A tyrosine on a helix of YdeO, an HTH-type transcriptional regulator from Enterobacteriaceae, meets both the framework and the CDR3 loop of the nanobody studied here. Every structure is computed, and every verdict on binding comes from a prediction about the interface, with nothing measured.

The target: MLSVSGKVRNIVNMKLAHPWKLKDICDCLYISESLLKKKLKQEQTTFSQILLDARMQHAKNLIRVEGSVNKIAEQCGYASTSYFIYAFRKHFGNSPKRVSKEYRCQSHMGMNTGNTMNALAILLFANE

The starting nanobody: QVQLQESGGGLVQPGGSLRLSCAASGFTSSNYDMSWVRQAPGEGREWVSDITWSSGRTFYADSVKGRFTIARDNVKNTLYLLMDSLKSDDTAVYYCARPKDEDRVPTGEEDLHWGQGTQVTVSS

Predicted complex (target, then binder):
């Protein structure tokens, strides 16, 4: 059985670029805004945090296959590339360009660096 | 009537210091994350610093880390940016900003309330 935050995450993941509002989620779940906020608070999160986290994870995944930061920002629902870069850096600790560069560099590590792993790439792309 | 009023800018020599203030009215600043953003002539916006309401957690652009400090006075409803070791590259109009809507993630500059800005000029 999904938590309320899990249900919200599933809804926003259907179309991350959509300009989701709290009301849209309430309409999908057939509950009031005040009740949704209360339930999310009990789970120590908010609608805004869930949407932000979902968009940022999507951005991180897109960096592996998309070289254009402008396109990544658009696909994550950001109207401003500069704002997206700021949000990404705040969330992950480094800019999209830096993360993309480190990912590309780690893909060639046995050829160029004598097997040295970049610590940032390990942190950002460590898969469990 | 949300209002943000920046002050404290001016002309300063390299290596100098300034303190910017952002007086907030029409809302309680302790309920919002607050940001400092700068824009030099002919350039894009650079997000300088952010402070979260609930924890006071701060964030800084790499270009200013170690030199700038964001601080908030909840009694005066005022946000500060303490700038040390100023460089010519720091010359810009500095704005404070907050999200327009607590229930919606901002996606760009149009989703923010902005102050009018204060000019900082670093030159010899």
């Amino acid at each position: 059985m999904l938590s309320v935050s899990g249900k919200v995450r599933n809804i926003v993941n259907m179309k991350l670029a959509h300009p989701w509002k709290l009301k849209d989620i309430c309409d999908c779940l057939y509950i009031s805004e005040s009740l949704l906020k209360k339930k999310l608070k009990q789970e120590q999160t908010t609608f805004s945090q869930i949407l932000l986290d979902a968009r940022m994870q999507h951005a991180k995944n897109l960096i592996r296959v998309e070289g254009s930061v402008n396109k990544i920002a658009e696909q994550c629902g950001y109207a401003s590339t500069s704002y997206f870069i700021y949000a990404f850096r705040k969330h992950f600790g480094n800019s999209p360009k830096r993360v993309s560069k480190e990912y590309r560099c780690q893909s060639h590590m046995g050829m160029n660096t004598g097997n040295t792993m970049n610590a940032l790439a390990i942190l950002l792309f460590a898969n469990e | 009537q949300v209002q943000l009023q920046e002050s404290g800018g001016g002309l300063v020599q390299p290596g100098g210091s300034l303190r910017l203030s952002c007086a907030a009215s029409g809302f309680t600043s302790s309920n919002y994350d607050m940001s400092w953003v700068r824009q030099a002539p002919g350039e894009g916006r650079e997000w300088v610093s952010d402070i979260t309401w609930s924890s006071g957690r701060t964030f800084y652009a790499d270009s200013v880390k170690g030199r700038f400090t964001i601080a908030r006075d909840n009694v005066k409803n005022t946000l500060y940016l303490l700038m040390d070791s100023l460089k010519s590259d720091d010359t810009a109009v500095y704005y404070c900003a907050r999200p327009k809507d607590e229930d919606r993630v901002p996606t760009g500059e149009e989703d923010l309330h902005w102050g009018q800005g204060t000019q900082v000029t670093v030159s010899s």

Numbering runs sequentially along each chain, not by an antibody scheme. That tyrosine is target Tyr83, and it contacts binder Trp47 and Pro106. Nearby, binder Phe59 lies against target Tyr86, Arg89 and Lys90. Binder aspartates supply the salt bridges: Asp33 and Asp50 to Lys90, Asp62 to Arg89, and Asp103 to Lys37. Each round edits the baseline, the best design so far, and is compared with it.

Round 1 makes S55G in CDR2, and predicted binding is essentially unchanged. Neither serine nor glycine holds a lasting contact with the target, so removing the side chain appears to cost little. The starting design remains the baseline.

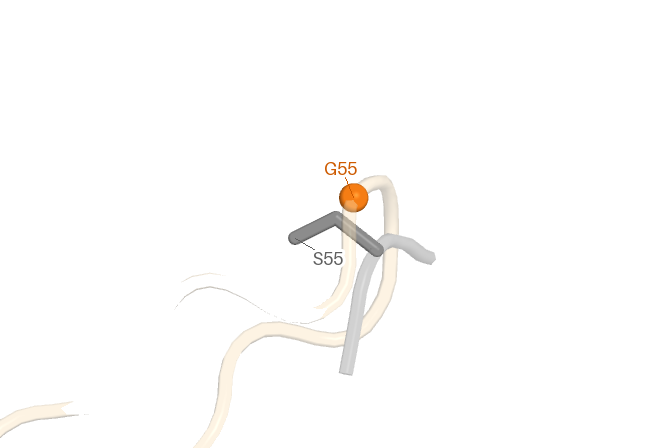
S55G, with the old side chain gray and the new residue orange; target residues, blue in close-ups, are too distant to appear here. Throughout, dashed lines are the polar contacts of just the one model drawn; only those that persist from model to model count as bonds in the text.

Round 2 tries P106F in CDR3, which ranks worse. Proline rests against target Tyr83, whereas phenylalanine only grazes Leu52, Tyr83 and Lys90. The nanobody shifts, and its Asp33 loses the salt bridge to Lys90 while its Asp103 leaves target Leu22 and Glu33. The larger ring probably does not fit the original pose.

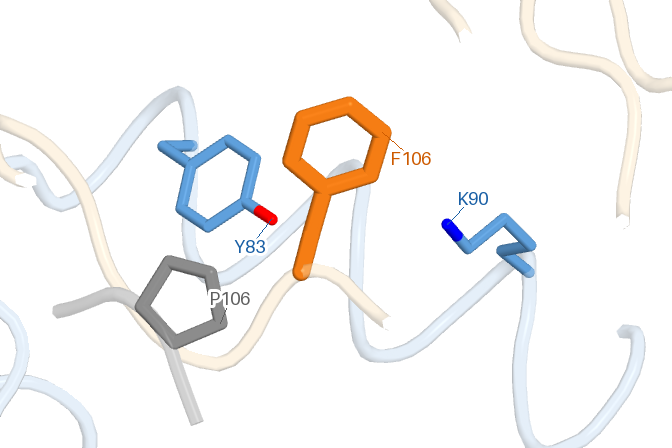
P106F near target Tyr83 and Lys90, with the old binder laid onto the new pose.

In round 3, T107S in CDR3 ranks about the same. Serine keeps the backbone-to-backbone hydrogen bonds with target Ala79 and Ser80 and the contact with Tyr78, giving up only Gly77. Threonine's methyl group therefore seems dispensable for pairing with this target loop.

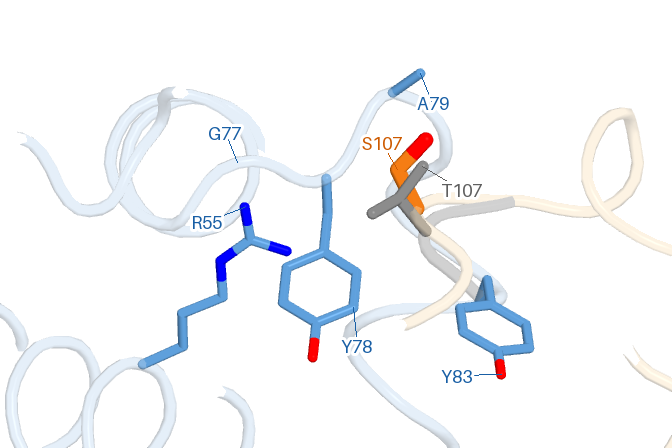
T107S among target Arg55, Gly77, Tyr78, Ala79 and Tyr83.

With P106A in round 4, predicted affinity holds about level. Alanine still sits against target Tyr83. Elsewhere, binder Val105 picks up target Leu52, and binder Phe59 lets go of Arg89. A small nonpolar side chain can apparently stand in for the proline ring.

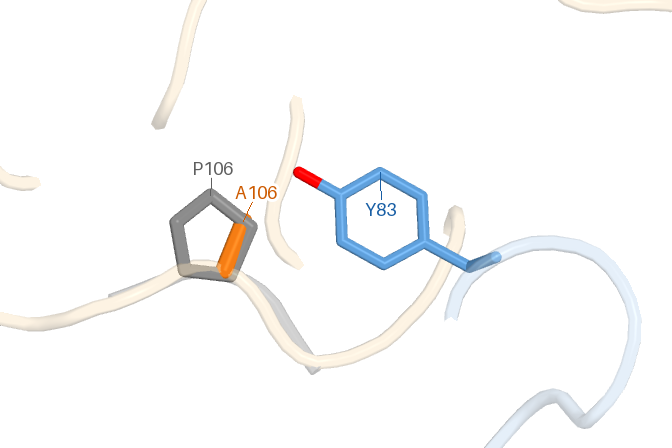
P106A beside target Tyr83.

Round 5 introduces T107W, and predicted affinity is lower. The variant cannot be placed on the target with confidence, so its contacts are unknown. One possibility is that the indole is too bulky for a position whose backbone lies against target Ala79 and Ser80.

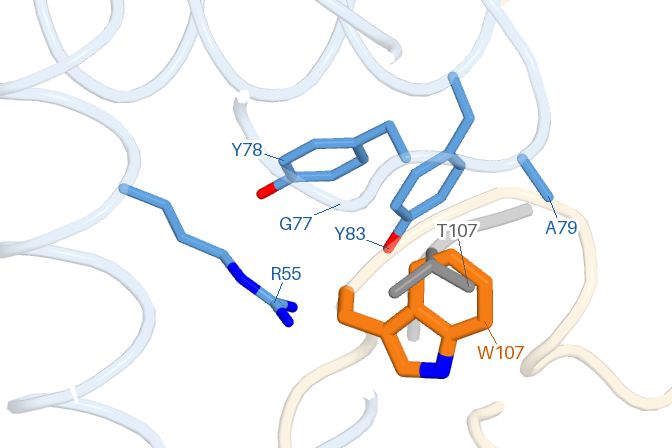
T107W laid onto the earlier design's pose, with target Arg55, Gly77, Tyr78, Ala79 and Tyr83.

T107L, in round 6, leaves predicted binding about unchanged. Leucine makes only glancing contact with target Arg55, Tyr78, Ala79 and Tyr83, in place of threonine's packing and backbone bonds. Binder Val105 gains target Leu52, while binder Asp103 leaves Leu22 and the like-charged Glu33, and binder Glu109 loses its hydrogen bond to target Ser82. The contacts do not clearly explain why so many losses are tolerated.

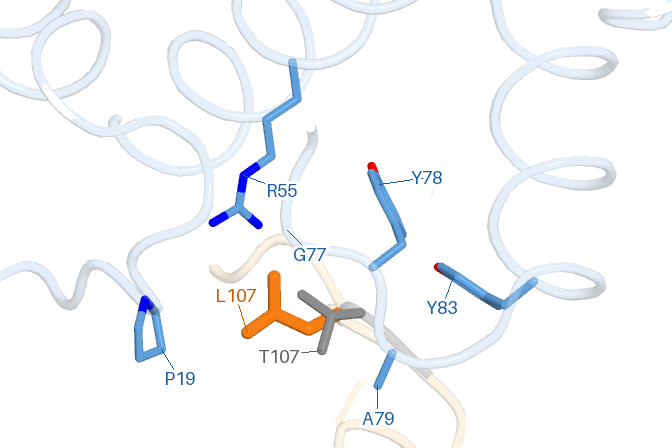
T107L among target Pro19, Arg55, Gly77, Tyr78, Ala79 and Tyr83.

Round 7 makes G108A in CDR3, and predicted affinity increases. Glycine brushes target Ser80 and Tyr83, and alanine adds only a light touch on Ala79. That small difference explains little. Alanine also allows fewer backbone conformations than glycine, so it may steady the loop in its bound shape. G108A enters the baseline.

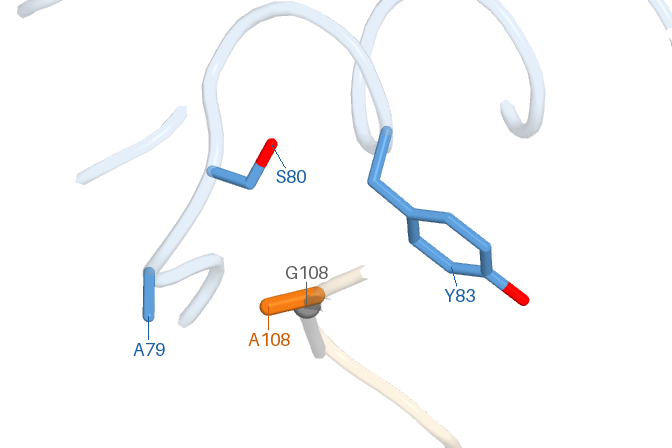
G108A beside target Ala79, Ser80 and Tyr83.

In round 8, T107Y ranks far lower. Threonine's backbone pairing gives way to faint contacts with target Arg55, Tyr78 and Tyr83, and the pose moves. Binder Pro106 gains a backbone hydrogen bond to Tyr83, but binder Asp50 stops packing against Lys90 and Asp103 withdraws from Leu22 and Glu33. Since serine and leucine are tolerated while tryptophan and tyrosine are not, aromatic bulk is the likely problem.

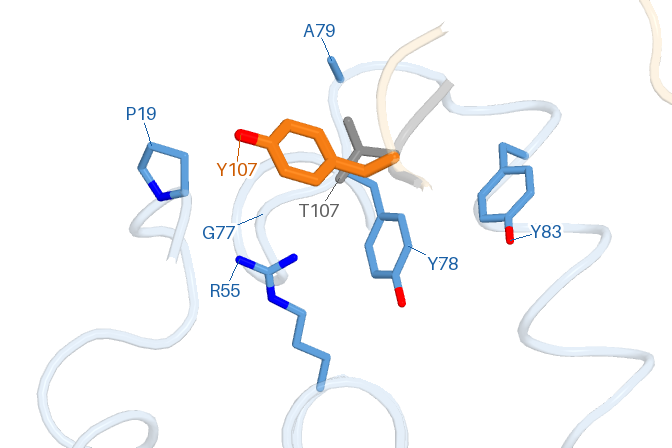
T107Y with target Pro19, Arg55, Gly77, Tyr78, Ala79 and Tyr83.

Round 9 tests W53S in CDR2, with no real change in rank. Tryptophan leans on target Thr46, and serine finds no stable partner. That contact seems to contribute little, a reminder that a large side chain can touch the target without being an anchor. The baseline keeps Trp53.

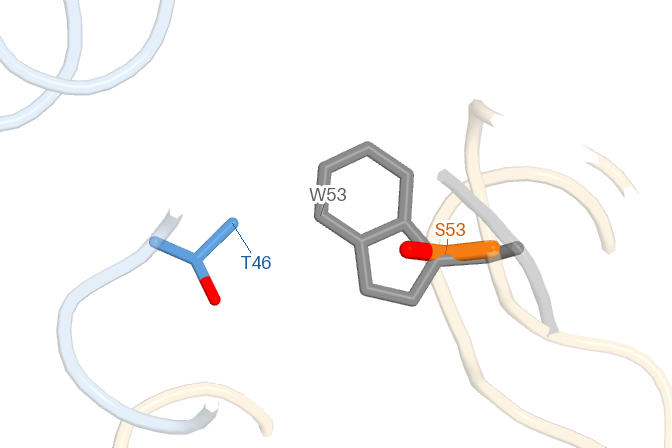
W53S near target Thr46.

Round 10 brings P106Y, and predicted binding is greatly reduced. Tyrosine lies against target Tyr83 as proline does, and the only contact lost is between binder Arg104 and target Lys21. This hardly accounts for the size of the drop, although the phenylalanine result also suggests that large rings fit poorly here.

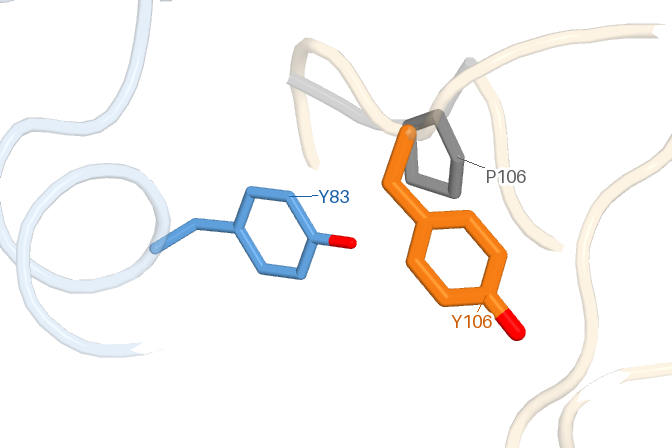
P106Y beside target Tyr83.

A108W, in round 11, ranks far worse. Alanine lightly touches target Ala79, Ser80 and Tyr83, but with tryptophan no reliable pose emerges. A reasonable inference is that this spot has room for a methyl group and not for an indole.

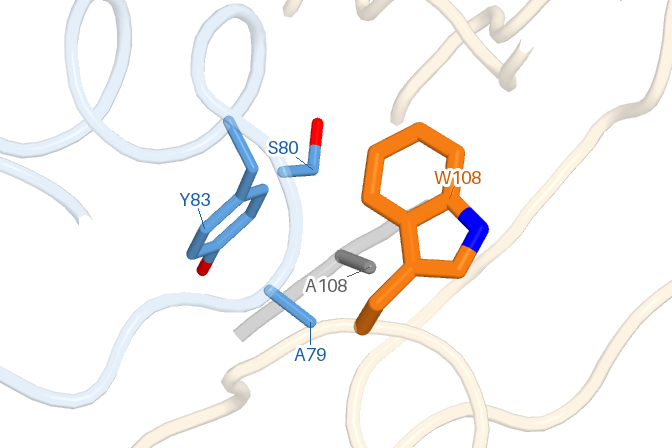
A108W with target Ala79, Ser80 and Tyr83.

Round 12 makes S55T, and predicted binding is improved. Threonine, like serine and glycine at this CDR2 position, has no persistent contact with the target, so the contacts leave the gain unexplained. The baseline becomes G108A+S55T.

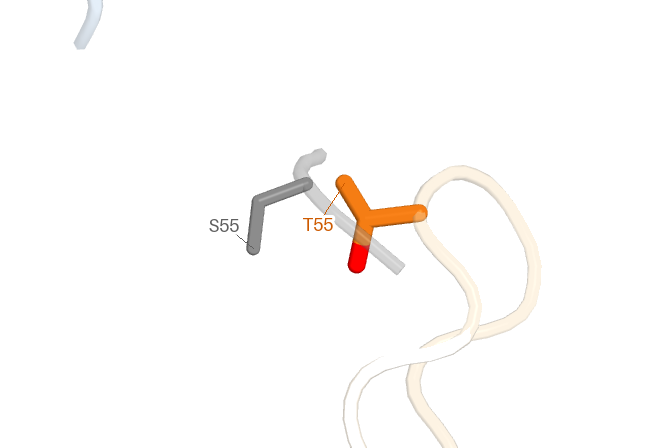
S55T, with no target residue near enough to be drawn.

With L112F in round 13, predicted affinity decreases. This CDR3 leucine only skims target Tyr83, whereas phenylalanine settles against it. Closer packing between aromatic residues might be expected to help, so the contacts do not explain the loss. More contact need not mean a higher rank.

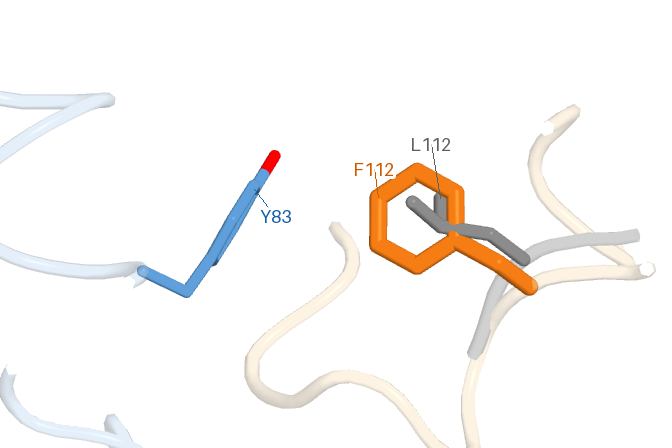
L112F next to target Tyr83.

Round 14 tries D50W in CDR2, which ranks lower. Aspartate forms a hydrogen bond with target Tyr86 and a salt bridge with Lys90. Tryptophan covers Tyr86, Arg89 and Lys90 but makes neither polar bond, and binder Phe59 loses its hold on Arg89 and Lys90. This positively charged patch appears better served by a compact carboxylate than by extra nonpolar surface.

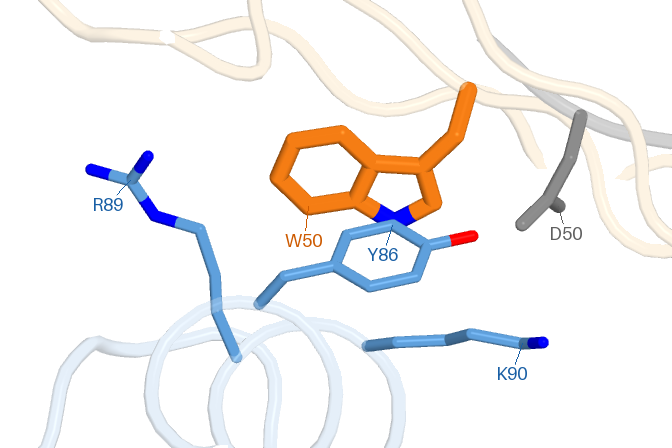
D50W facing target Tyr86, Arg89 and Lys90.

In round 15, the edit is R104N in CDR3, and predicted affinity is higher. Arginine lies against target Lys21, putting positive charges close together. Neutral asparagine keeps that packing, hydrogen-bonds to the backbone of target Leu22, and uses its own backbone to bond with target Ser48.

Other binder residues adjust: Glu102 loses its salt bridge to Lys37 and its backbone bond to Ser48, Asp103 gains a backbone bond to Ser48, and Lys65 comes near the like-charged target Arg89. Relief of the repulsion at Lys21 and the new hydrogen bonds plausibly outweigh the costs. R104N joins the baseline.

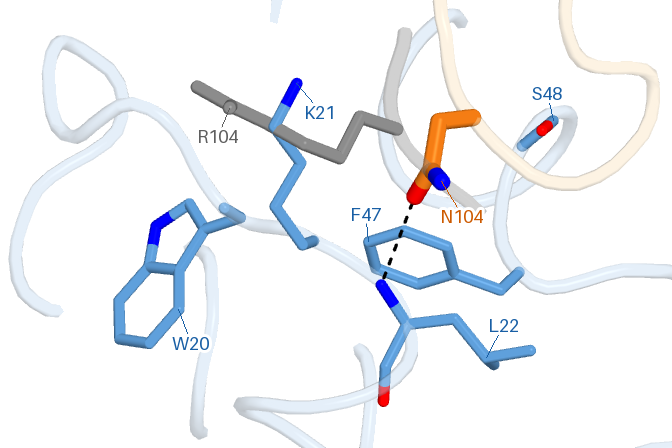
R104N among target Trp20, Lys21, Leu22, Phe47 and Ser48.

Round 16 makes P106N, and predicted affinity decreases sharply. Packing against target Tyr83 is replaced by a backbone hydrogen bond to it, and the nanobody repositions. Binder Asp50 gains packing with Tyr86 and binder Asp111 a salt bridge with Lys21, but Asp103 parts from Leu22 and Glu33, and Asn104 no longer rests on Lys21. Asparagine is modest in size, so its polarity may be what suits this position poorly.

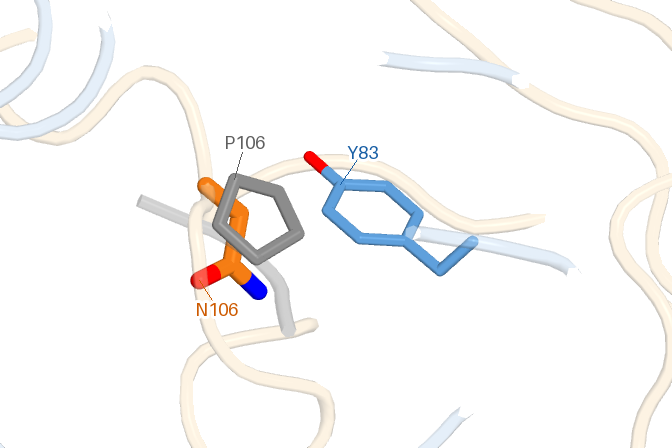
P106N beside target Tyr83.

The best design overall is S55T+R104N+G108A, which ranks far better than the start and has a confidently predicted interface.

Its sequence: QVQLQESGGGLVQPGGSLRLSCAASGFTSSNYDMSWVRQAPGEGREWVSDITWSTGRTFYADSVKGRFTIARDNVKNTLYLLMDSLKSDDTAVYYCARPKDEDNVPTAEEDLHWGQGTQVTVSS

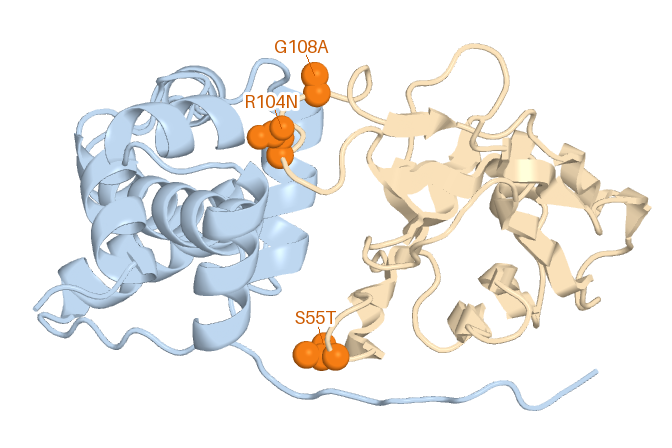
The whole final complex, target pale blue and binder pale orange, with the side chains of S55T+R104N+G108A as orange spheres.

Against YdeO, the predictions favor acidic binder residues facing the target's basic patch: Asp33 and Asp50 at Lys90, and Asp62 at Arg89 and Arg98. Of these, only Asp50 is tested, and tryptophan is a poorer choice there. The binder's aromatic Trp47 and Phe59 flank target Tyr86, which also hydrogen-bonds with binder Ser35 and Asp50.

CDR3 carries the rest of the modelled interface, with Asp103 at target Lys37, Val105 at Ser48 and Leu51, and Glu109 at Ser80 and Ser82. In this loop the predictions favor a neutral, hydrogen-bonding asparagine at 104, a compact nonpolar proline or alanine at 106, threonine, serine or leucine at 107, and alanine at 108. They disfavor arginine beside target Lys21, asparagine at binder position 106, and the aromatic side chains tried at 106, 107, 108 and 112, all close to target Tyr83.